Biochemist: The target is the bacterial UPF0251 protein BXY64_1991: MPRRTRLRKVVEPPRFKGYRPYGVNSKRRESIELLYEEYEAIKLADYDLMNHKEAAEIMGISRPTFARIYEAARRKIAQALVEAKNIKTVYGNAIMDKDWFVCNKCHARFNIPKTMTSDKCPACNSNDIESLNK

The starting nanobody, numbered sequentially rather than by an antibody scheme, is: EVQLVESGGGVVQPGGSLRLSCAASGFLFLAYEMAWYRQAAGIERELIASIRGRARIYYVDSVKGRFTISRDNSENTMYLQMNSLRAEDTGLYYCARSYYPNGIPPYWGQGTLVTVSS

Here is the predicted structure of the unmutated complex.
Amino acid sequence: MPRRTRLRKVVEPPRFKGYRPYGVNSKRRESIELLYEEYEAIKLADYDLMNHKEAAEIMGISRPTFARIYEAARRKIAQALVEAKNIKTVYGNAIMDKDWFVCNKCHARFNIPKTMTSDKCPACNSNDIESLNK
Amino acid sequence: EVQLVESGGGVVQPGGSLRLSCAASGFLFLAYEMAWYRQAAGIERELIASIRGRARIYYVDSVKGRFTISRDNSENTMYLQMNSLRAEDTGLYYCARSYYPNGIPPYWGQGTLVTVSS
Repeated sequence: MPRRTRLRKVVEPPRFKGYRPYGVNSKRRESIELLYEEYEAIKLADYDLMNHKEAAEIMGISRPTFARIYEAARRKIAQALVEAKNIKTVYGNAIMDKDWFVCNKCHARFNIPKTMTSDKCPACNSNDIESLNK
Repeated sequence: EVQLVESGGGVVQPGGSLRLSCAASGFLFLAYEMAWYRQAAGIERELIASIRGRARIYYVDSVKGRFTISRDNSENTMYLQMNSLRAEDTGLYYCARSYYPNGIPPYWGQGTLVTVSS
């Protein structure tokens, strides 16, 4: 068995389940699985415009490991676009702060800081929430 | 513990300038979007500016061109330079650690009061 992959810190997980191409028959299309750490890498490098050293520090990994995750993420996005495949976000080898939650009713994903006493979804006021961390 | 401490508020005449500061501690400052909110009397807090990463900056239309948000990641400090101040800019200004697209900041500072009056 290969050694276990080091967990990657994800500061802000995806708030959505995925993407589906519009204008094609996606009912039978294969999904590209985009890992939470791959989403984080794209966000840090391409949205936040951080260099790889900074992004690796944020994710708690080496710069070469970040580069590998980032390259994999870009290839998956390109494949999904060219082949008109669905993108499905999956947890992967991520770790997040314990104060991230998902609402089981409306599927909102949100943070509740330790200094707040709310135990309800801020979007729909449901108390059916659970920790997003595994 | 996460701490956000605002400073730089005060009384100023219309057309004047102020520079607000937010000193942050207790978290990896670089990793987070930071924002300024403003609350006038009797009104809900409104997002007026945010800064994410090195270059992703947002301003509400009413302050665009007059206010400048910036951050110094080595000093864990965010700034708001406010020029050409107007009476409607009066309010309590909050530093926030923001979570796009949740819409609810996870943590606020105590606020710093800005009063624009002749």

Structural biologist: All structures and outcomes here are computed predictions, not measurements.

Biochemist: Is the nanobody mutation R52K a gain, a loss or neutral for binding?

Structural biologist: Neutral, as predicted. In CDR2, R52 forms salt bridges with the target's E12 and D48 and rests against Y47, but lies near the positive K43. Lysine keeps only the D48 bridge and touches M50; escaping the repulsion may offset the lost bridge. The starting design remains the current lead.

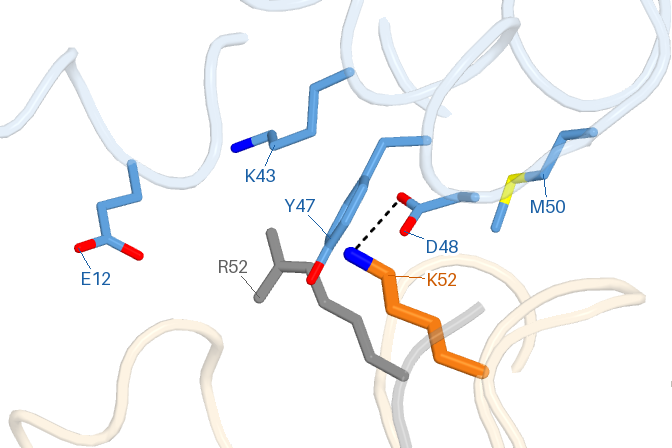
R52K, with the old side chain gray, the new one orange, and target E12, K43, Y47, D48 and M50 blue. Throughout, dashed lines are the polar contacts of just the one model drawn; a bond that most other predictions lack is treated as absent in the text.

Biochemist: Suppose I claim I57T binds better than the current lead. Do you agree?

Structural biologist: I disagree; predicted binding is about equal, so I57 stays. Neither residue at this CDR2 position steadily touches the target, though binder R54 and Y100 lose backbone hydrogen bonds.

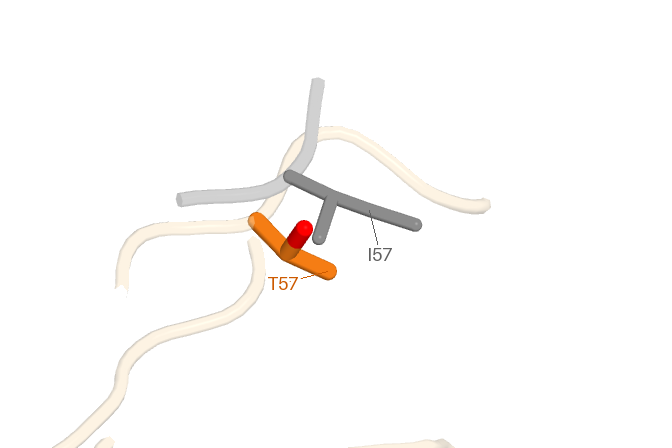
I57T, with no target residue close enough to draw.

Biochemist: In what direction, if any, would R56Y+Y107R move binding?

Structural biologist: Downward, in the prediction. CDR2's R56 lies against target Y47 and hydrogen-bonds to its backbone, while CDR3's Y107 grazes target P113 and T115. The mutant cannot be placed reliably, and neither mutation can be blamed alone.

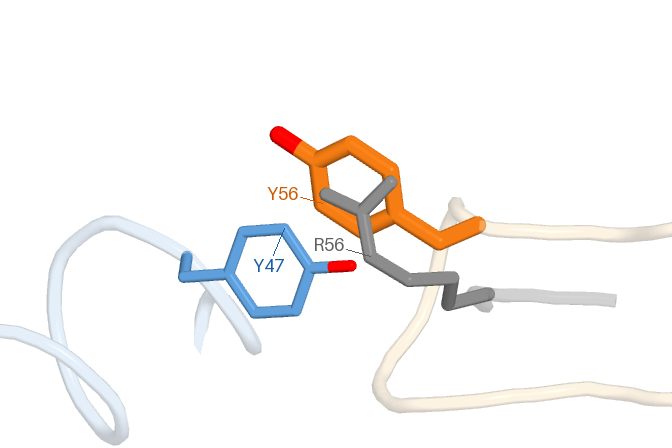
R56Y beside target Y47.

Biochemist: If the current lead acquires R52Y, which way does binding go?

Structural biologist: Downward is the expectation, with no dependable binding pose. Tyrosine cannot form arginine's salt bridges to target E12 and D48. Since lysine is tolerated, positive charge probably matters here.

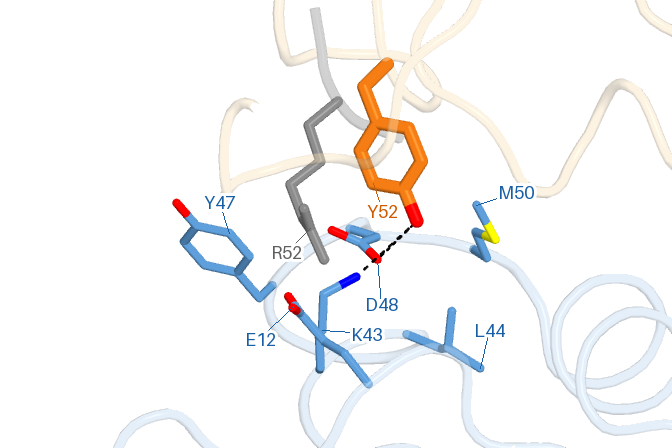
R52Y among target E12, K43, L44, Y47, D48 and M50.

Biochemist: How would you label Y107S: gain, loss or neutral?

Structural biologist: A predicted loss, and the mutant's placement is uncertain. Binder Y107 only brushes target P113 and T115, so its contacts hardly explain the cost of removing the ring.

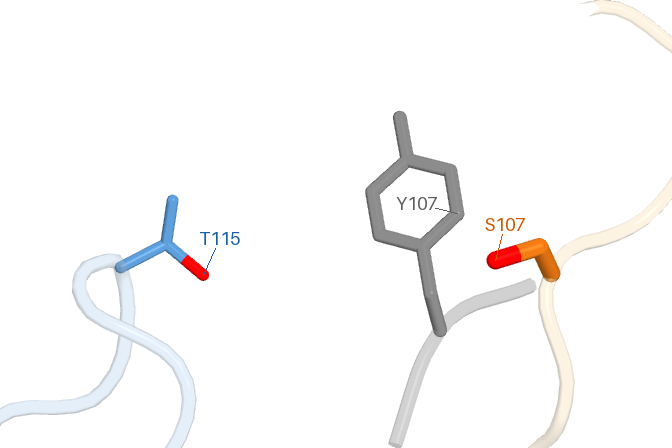
Y107S near target T115.

Biochemist: G53N+R56M is a better binder than the current lead: agree or disagree?

Structural biologist: Disagree; it is modelled to bind worse, without a reliable pose. Methionine cannot make R56's hydrogen bond to target Y47, and asparagine may crowd the spot where CDR2's G53 skims target D48 and M50. Either could be responsible.

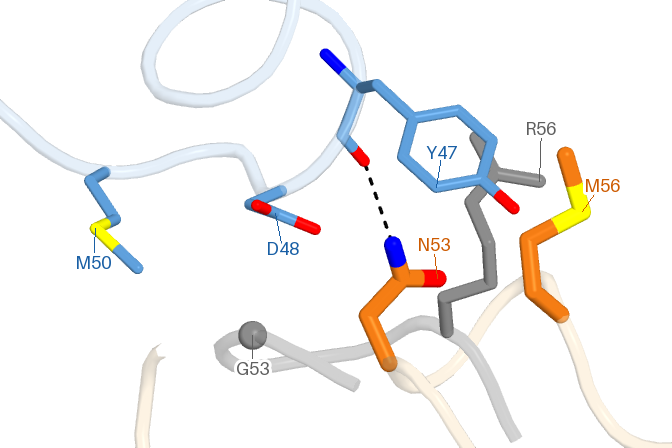
G53N+R56M with target Y47, D48 and M50.

Biochemist: Where, if anywhere, does Y100R move binding?

Structural biologist: Predicted binding stays put, and Y100 is retained. Its backbone hydrogen bond from CDR3 to target E12 gives way to arginine packing against target R15, where like charges may cancel any benefit.

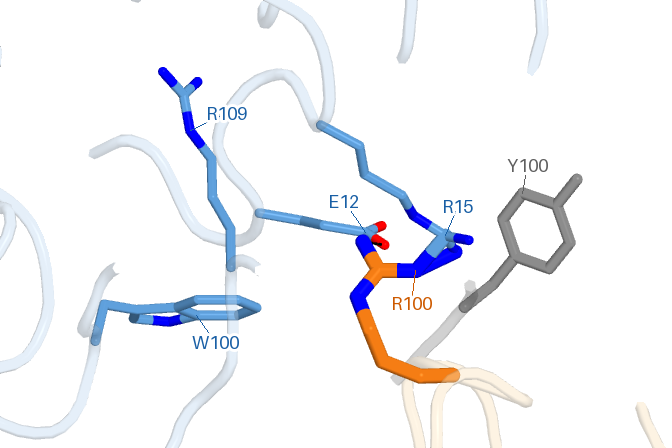
Y100R with target E12, R15, W100 and R109.

Biochemist: Imagine the current lead with P101S. Which way does binding move?

Structural biologist: Probably nowhere; the prediction is flat. Both residues at this CDR3 position touch target R15. Serine adds backbone and side-chain hydrogen bonds to target E12, perhaps merely replacing bonds to water. The current lead is unchanged.

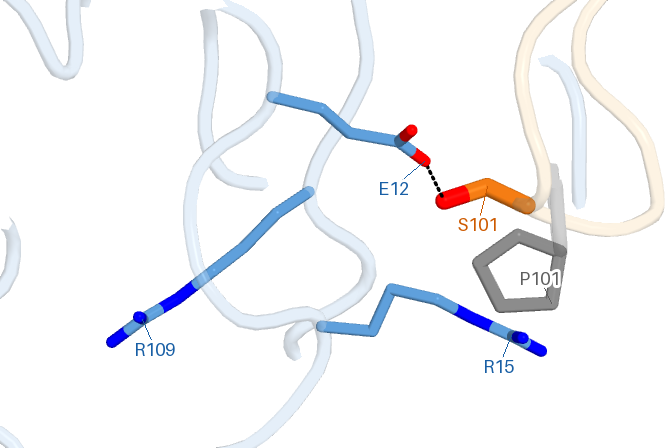
P101S with target E12, R15 and R109.

Biochemist: Gain, loss or neutral for Y107W?

Structural biologist: Computed as neutral, so Y107 stays. The larger ring lies more fully against target P113, K114 and T115, while binder Y100 loses its bond to target E12. Given serine's result, an aromatic ring seems to suit this position.

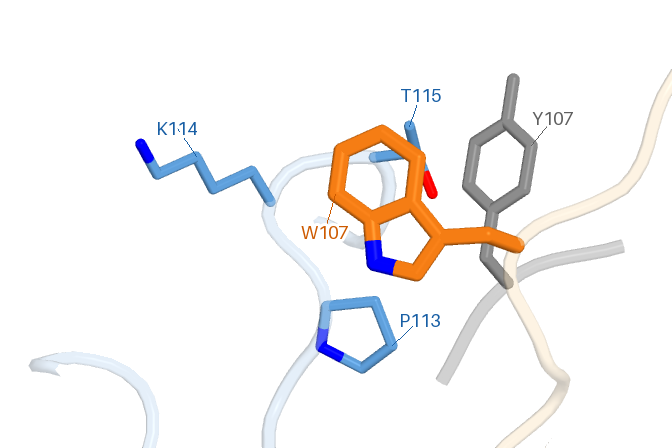
Y107W beside target P113, K114 and T115.

Biochemist: Would you agree that F29L binds better than the current lead?

Structural biologist: Yes, it is predicted to, and it becomes the current lead. Neither residue at this CDR1 position makes steady target contact, and binder Y100 and P101 lose their contacts with target E12 and R15, respectively. The contacts don't explain the gain; a change in loop shape might.

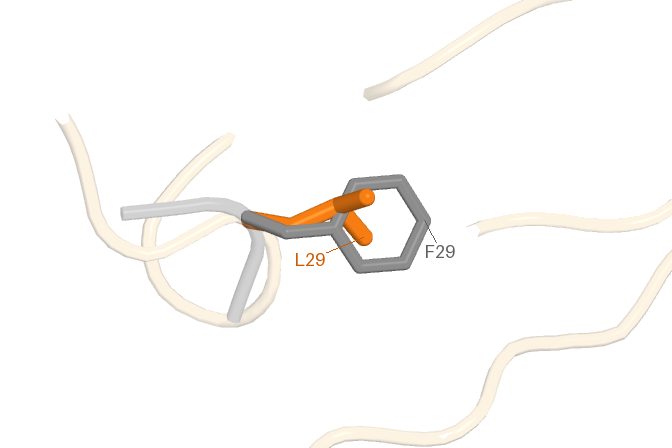
F29L, with no target residue near enough to show.

Biochemist: Does L30W shift binding in either direction?

Structural biologist: No, modelled binding holds level, and L30 stays. In CDR1, leucine already covers target M50 and E54. Tryptophan also reaches the helix residue I58, but the extra bulk brings no evident benefit.

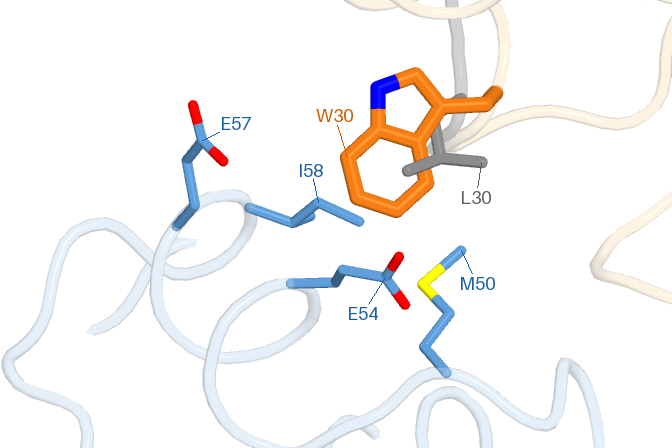
L30W with target M50, E54, E57 and I58.

Biochemist: If the current lead takes on L30I+Y99G, where does binding go?

Structural biologist: Upward, by prediction, and both mutations are carried forward. I30 keeps target M50 but loses E54. In CDR3, glycine scarcely reaches target N111, which Y99 leaned on, and binder P106 now meets it. Removing the ring may let the loop settle closer, though this pair alone cannot assign credit.

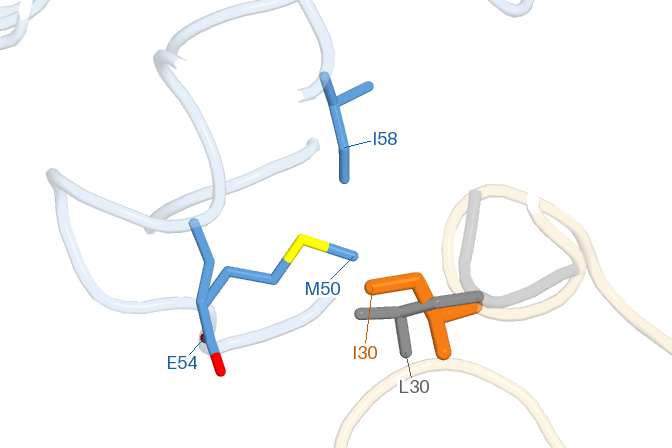
L30I with target M50, E54 and I58.

Biochemist: Which label fits G99L+G103S: gain, loss or neutral?

Structural biologist: Loss, as computed. Leucine presses on target W100 and N111, and binder Y100 gains a hydrogen bond to target P13, but binder P106 leaves N111. CDR3 position 103 has no steady contact either way. Bulk at 99 is a plausible cause.

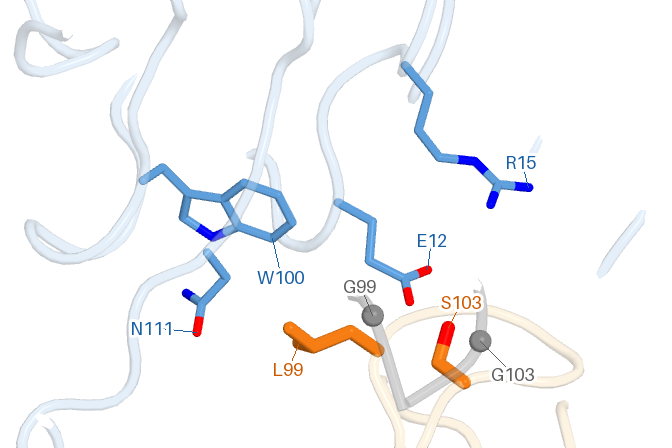
G99L+G103S with target E12, R15, W100 and N111.

Biochemist: Say I claim G99L alone beats the current lead. Agreed?

Structural biologist: No, it is expected to bind worse. Leucine gains contact with target W100, yet binder P106 again loses target N111. The drop needs no help from G103S, suggesting that a large side chain here obstructs CDR3.

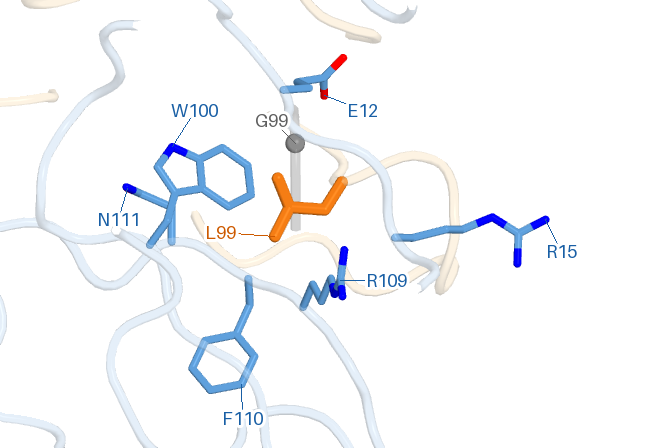
G99L with target E12, R15, W100, R109, F110 and N111.

Biochemist: In which direction, if any, does I30L+P106D take binding?

Structural biologist: Downward, in the model. Leucine extends from target M50 to E54 and I58. Aspartate forms a salt bridge with target K98 but gives up proline's contact with N111, and binder Y107 loses target D99 and P113. Disturbing CDR3 may outweigh the several new contacts, though the two mutations aren't separated.

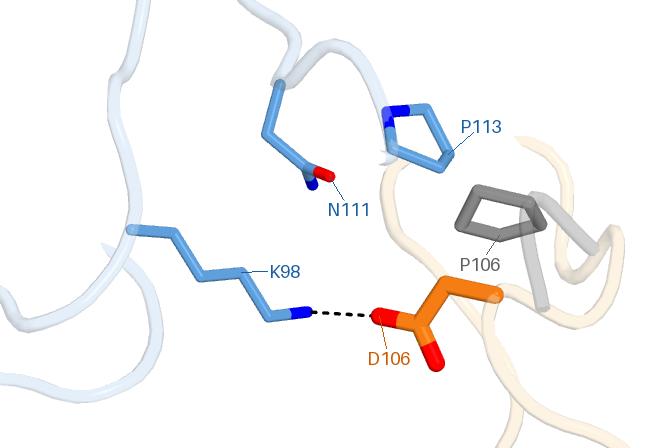
P106D with target K98, N111 and P113.

Biochemist: And if the current lead, as it now stands, acquires P101S?

Structural biologist: Predicted binding moves upward, making this the current lead. Position 101 trades target F110 for P122. Binder R97 hydrogen-bonds to target N111, binder G99 pairs backbone to backbone with that same residue, and binder Y100 bonds to target P13's backbone. Releasing proline's constraint may let CDR3 reseat. The same mutation is neutral in the starting design, so it may depend on glycine at 99.

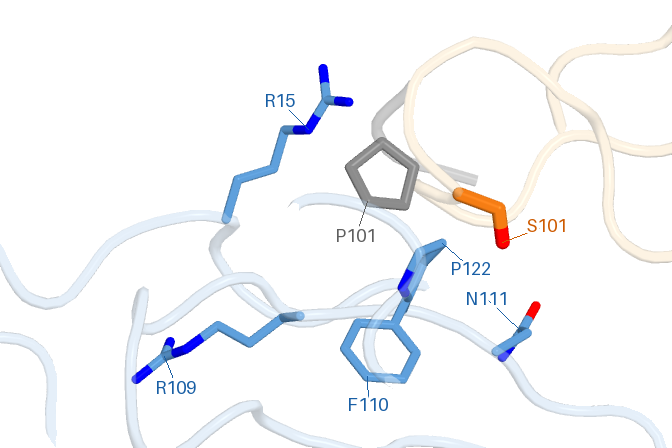
P101S with target R15, R109, F110, N111 and P122.

Biochemist: Is G99Y a gain, a loss or neutral?

Structural biologist: A large predicted loss. Tyrosine contacts target E12 and W100, but the hydrogen bonds from binder positions 97 and 99 to target N111 both vanish. Binder Y32 and R54 also lose some packing. As with leucine, bulk seems to keep the loop from seating.

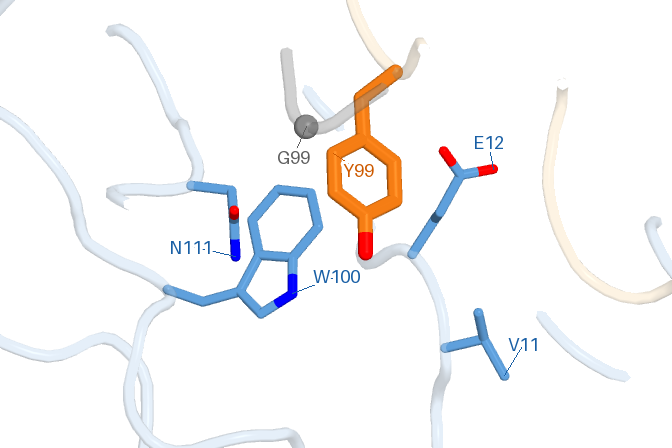
G99Y with target V11, E12, W100 and N111.

Biochemist: A31Y+G53K binds better than the current lead: agree or disagree?

Structural biologist: Disagree; predicted binding is far worse, with no trustworthy pose. CDR1's A31 fits against target V11 and I58, and binder G53 just reaches target D48. Large side chains may not fit, but either mutation could be the cause.

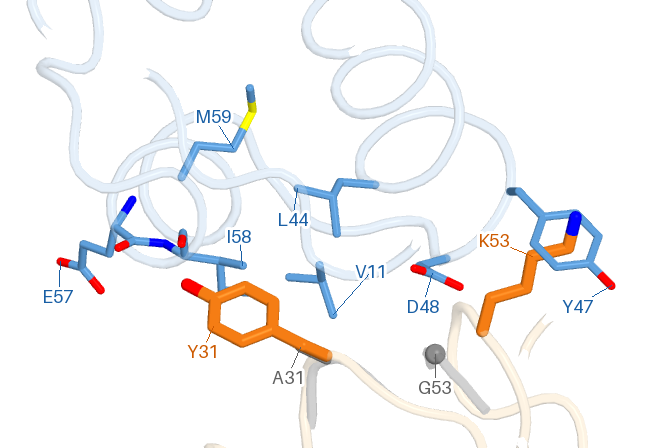
A31Y+G53K laid onto the current lead's pose, with target V11, L44, Y47, D48, E57, I58 and M59.

Biochemist: Which design ranks best overall?

Structural biologist: The one carrying F29L+L30I+Y99G+P101S. Its predicted binding is far better than the starting design's, with moderate confidence in the interface: EVQLVESGGGVVQPGGSLRLSCAASGFLLIAYEMAWYRQAAGIERELIASIRGRARIYYVDSVKGRFTISRDNSENTMYLQMNSLRAEDTGLYYCARSGYSNGIPPYWGQGTLVTVSS

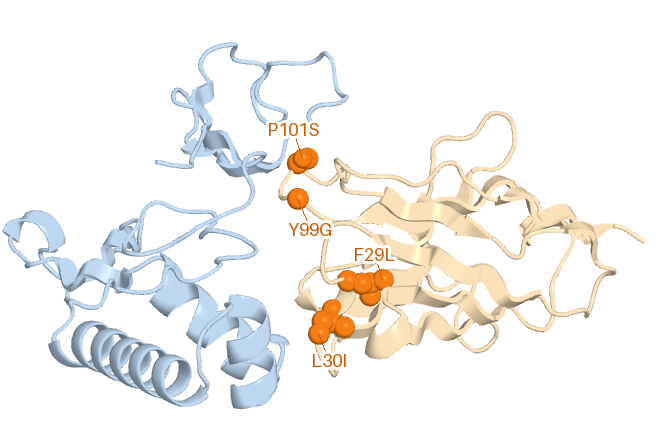
The final complex, with the target pale blue, the binder pale orange and side chains that differ from the start as orange spheres.

Biochemist: What does this target want from a binder?

Structural biologist: The predictions favor a positively charged CDR2, with R52 bridging to target E12 and D48, R54 to target E54, and R56 lying against target Y47. In CDR1, A31 and Y32 cover target V11, and leucine is preferred to phenylalanine at 29.

In CDR3, they favor glycine at 99 with serine at 101, apparently letting R97 and the G99 backbone bond to target N111. Binder Y100 packs among target E12, R15, W100 and R109, while binder N102 engages target P122. P106 and an aromatic residue at binder position 107 cover target P113.

They disfavor bulk at binder position 99, tyrosine at 52 and serine at 107. Replacing R56 or P106, or enlarging A31 or G53, also looks risky, though that evidence comes only from paired mutations.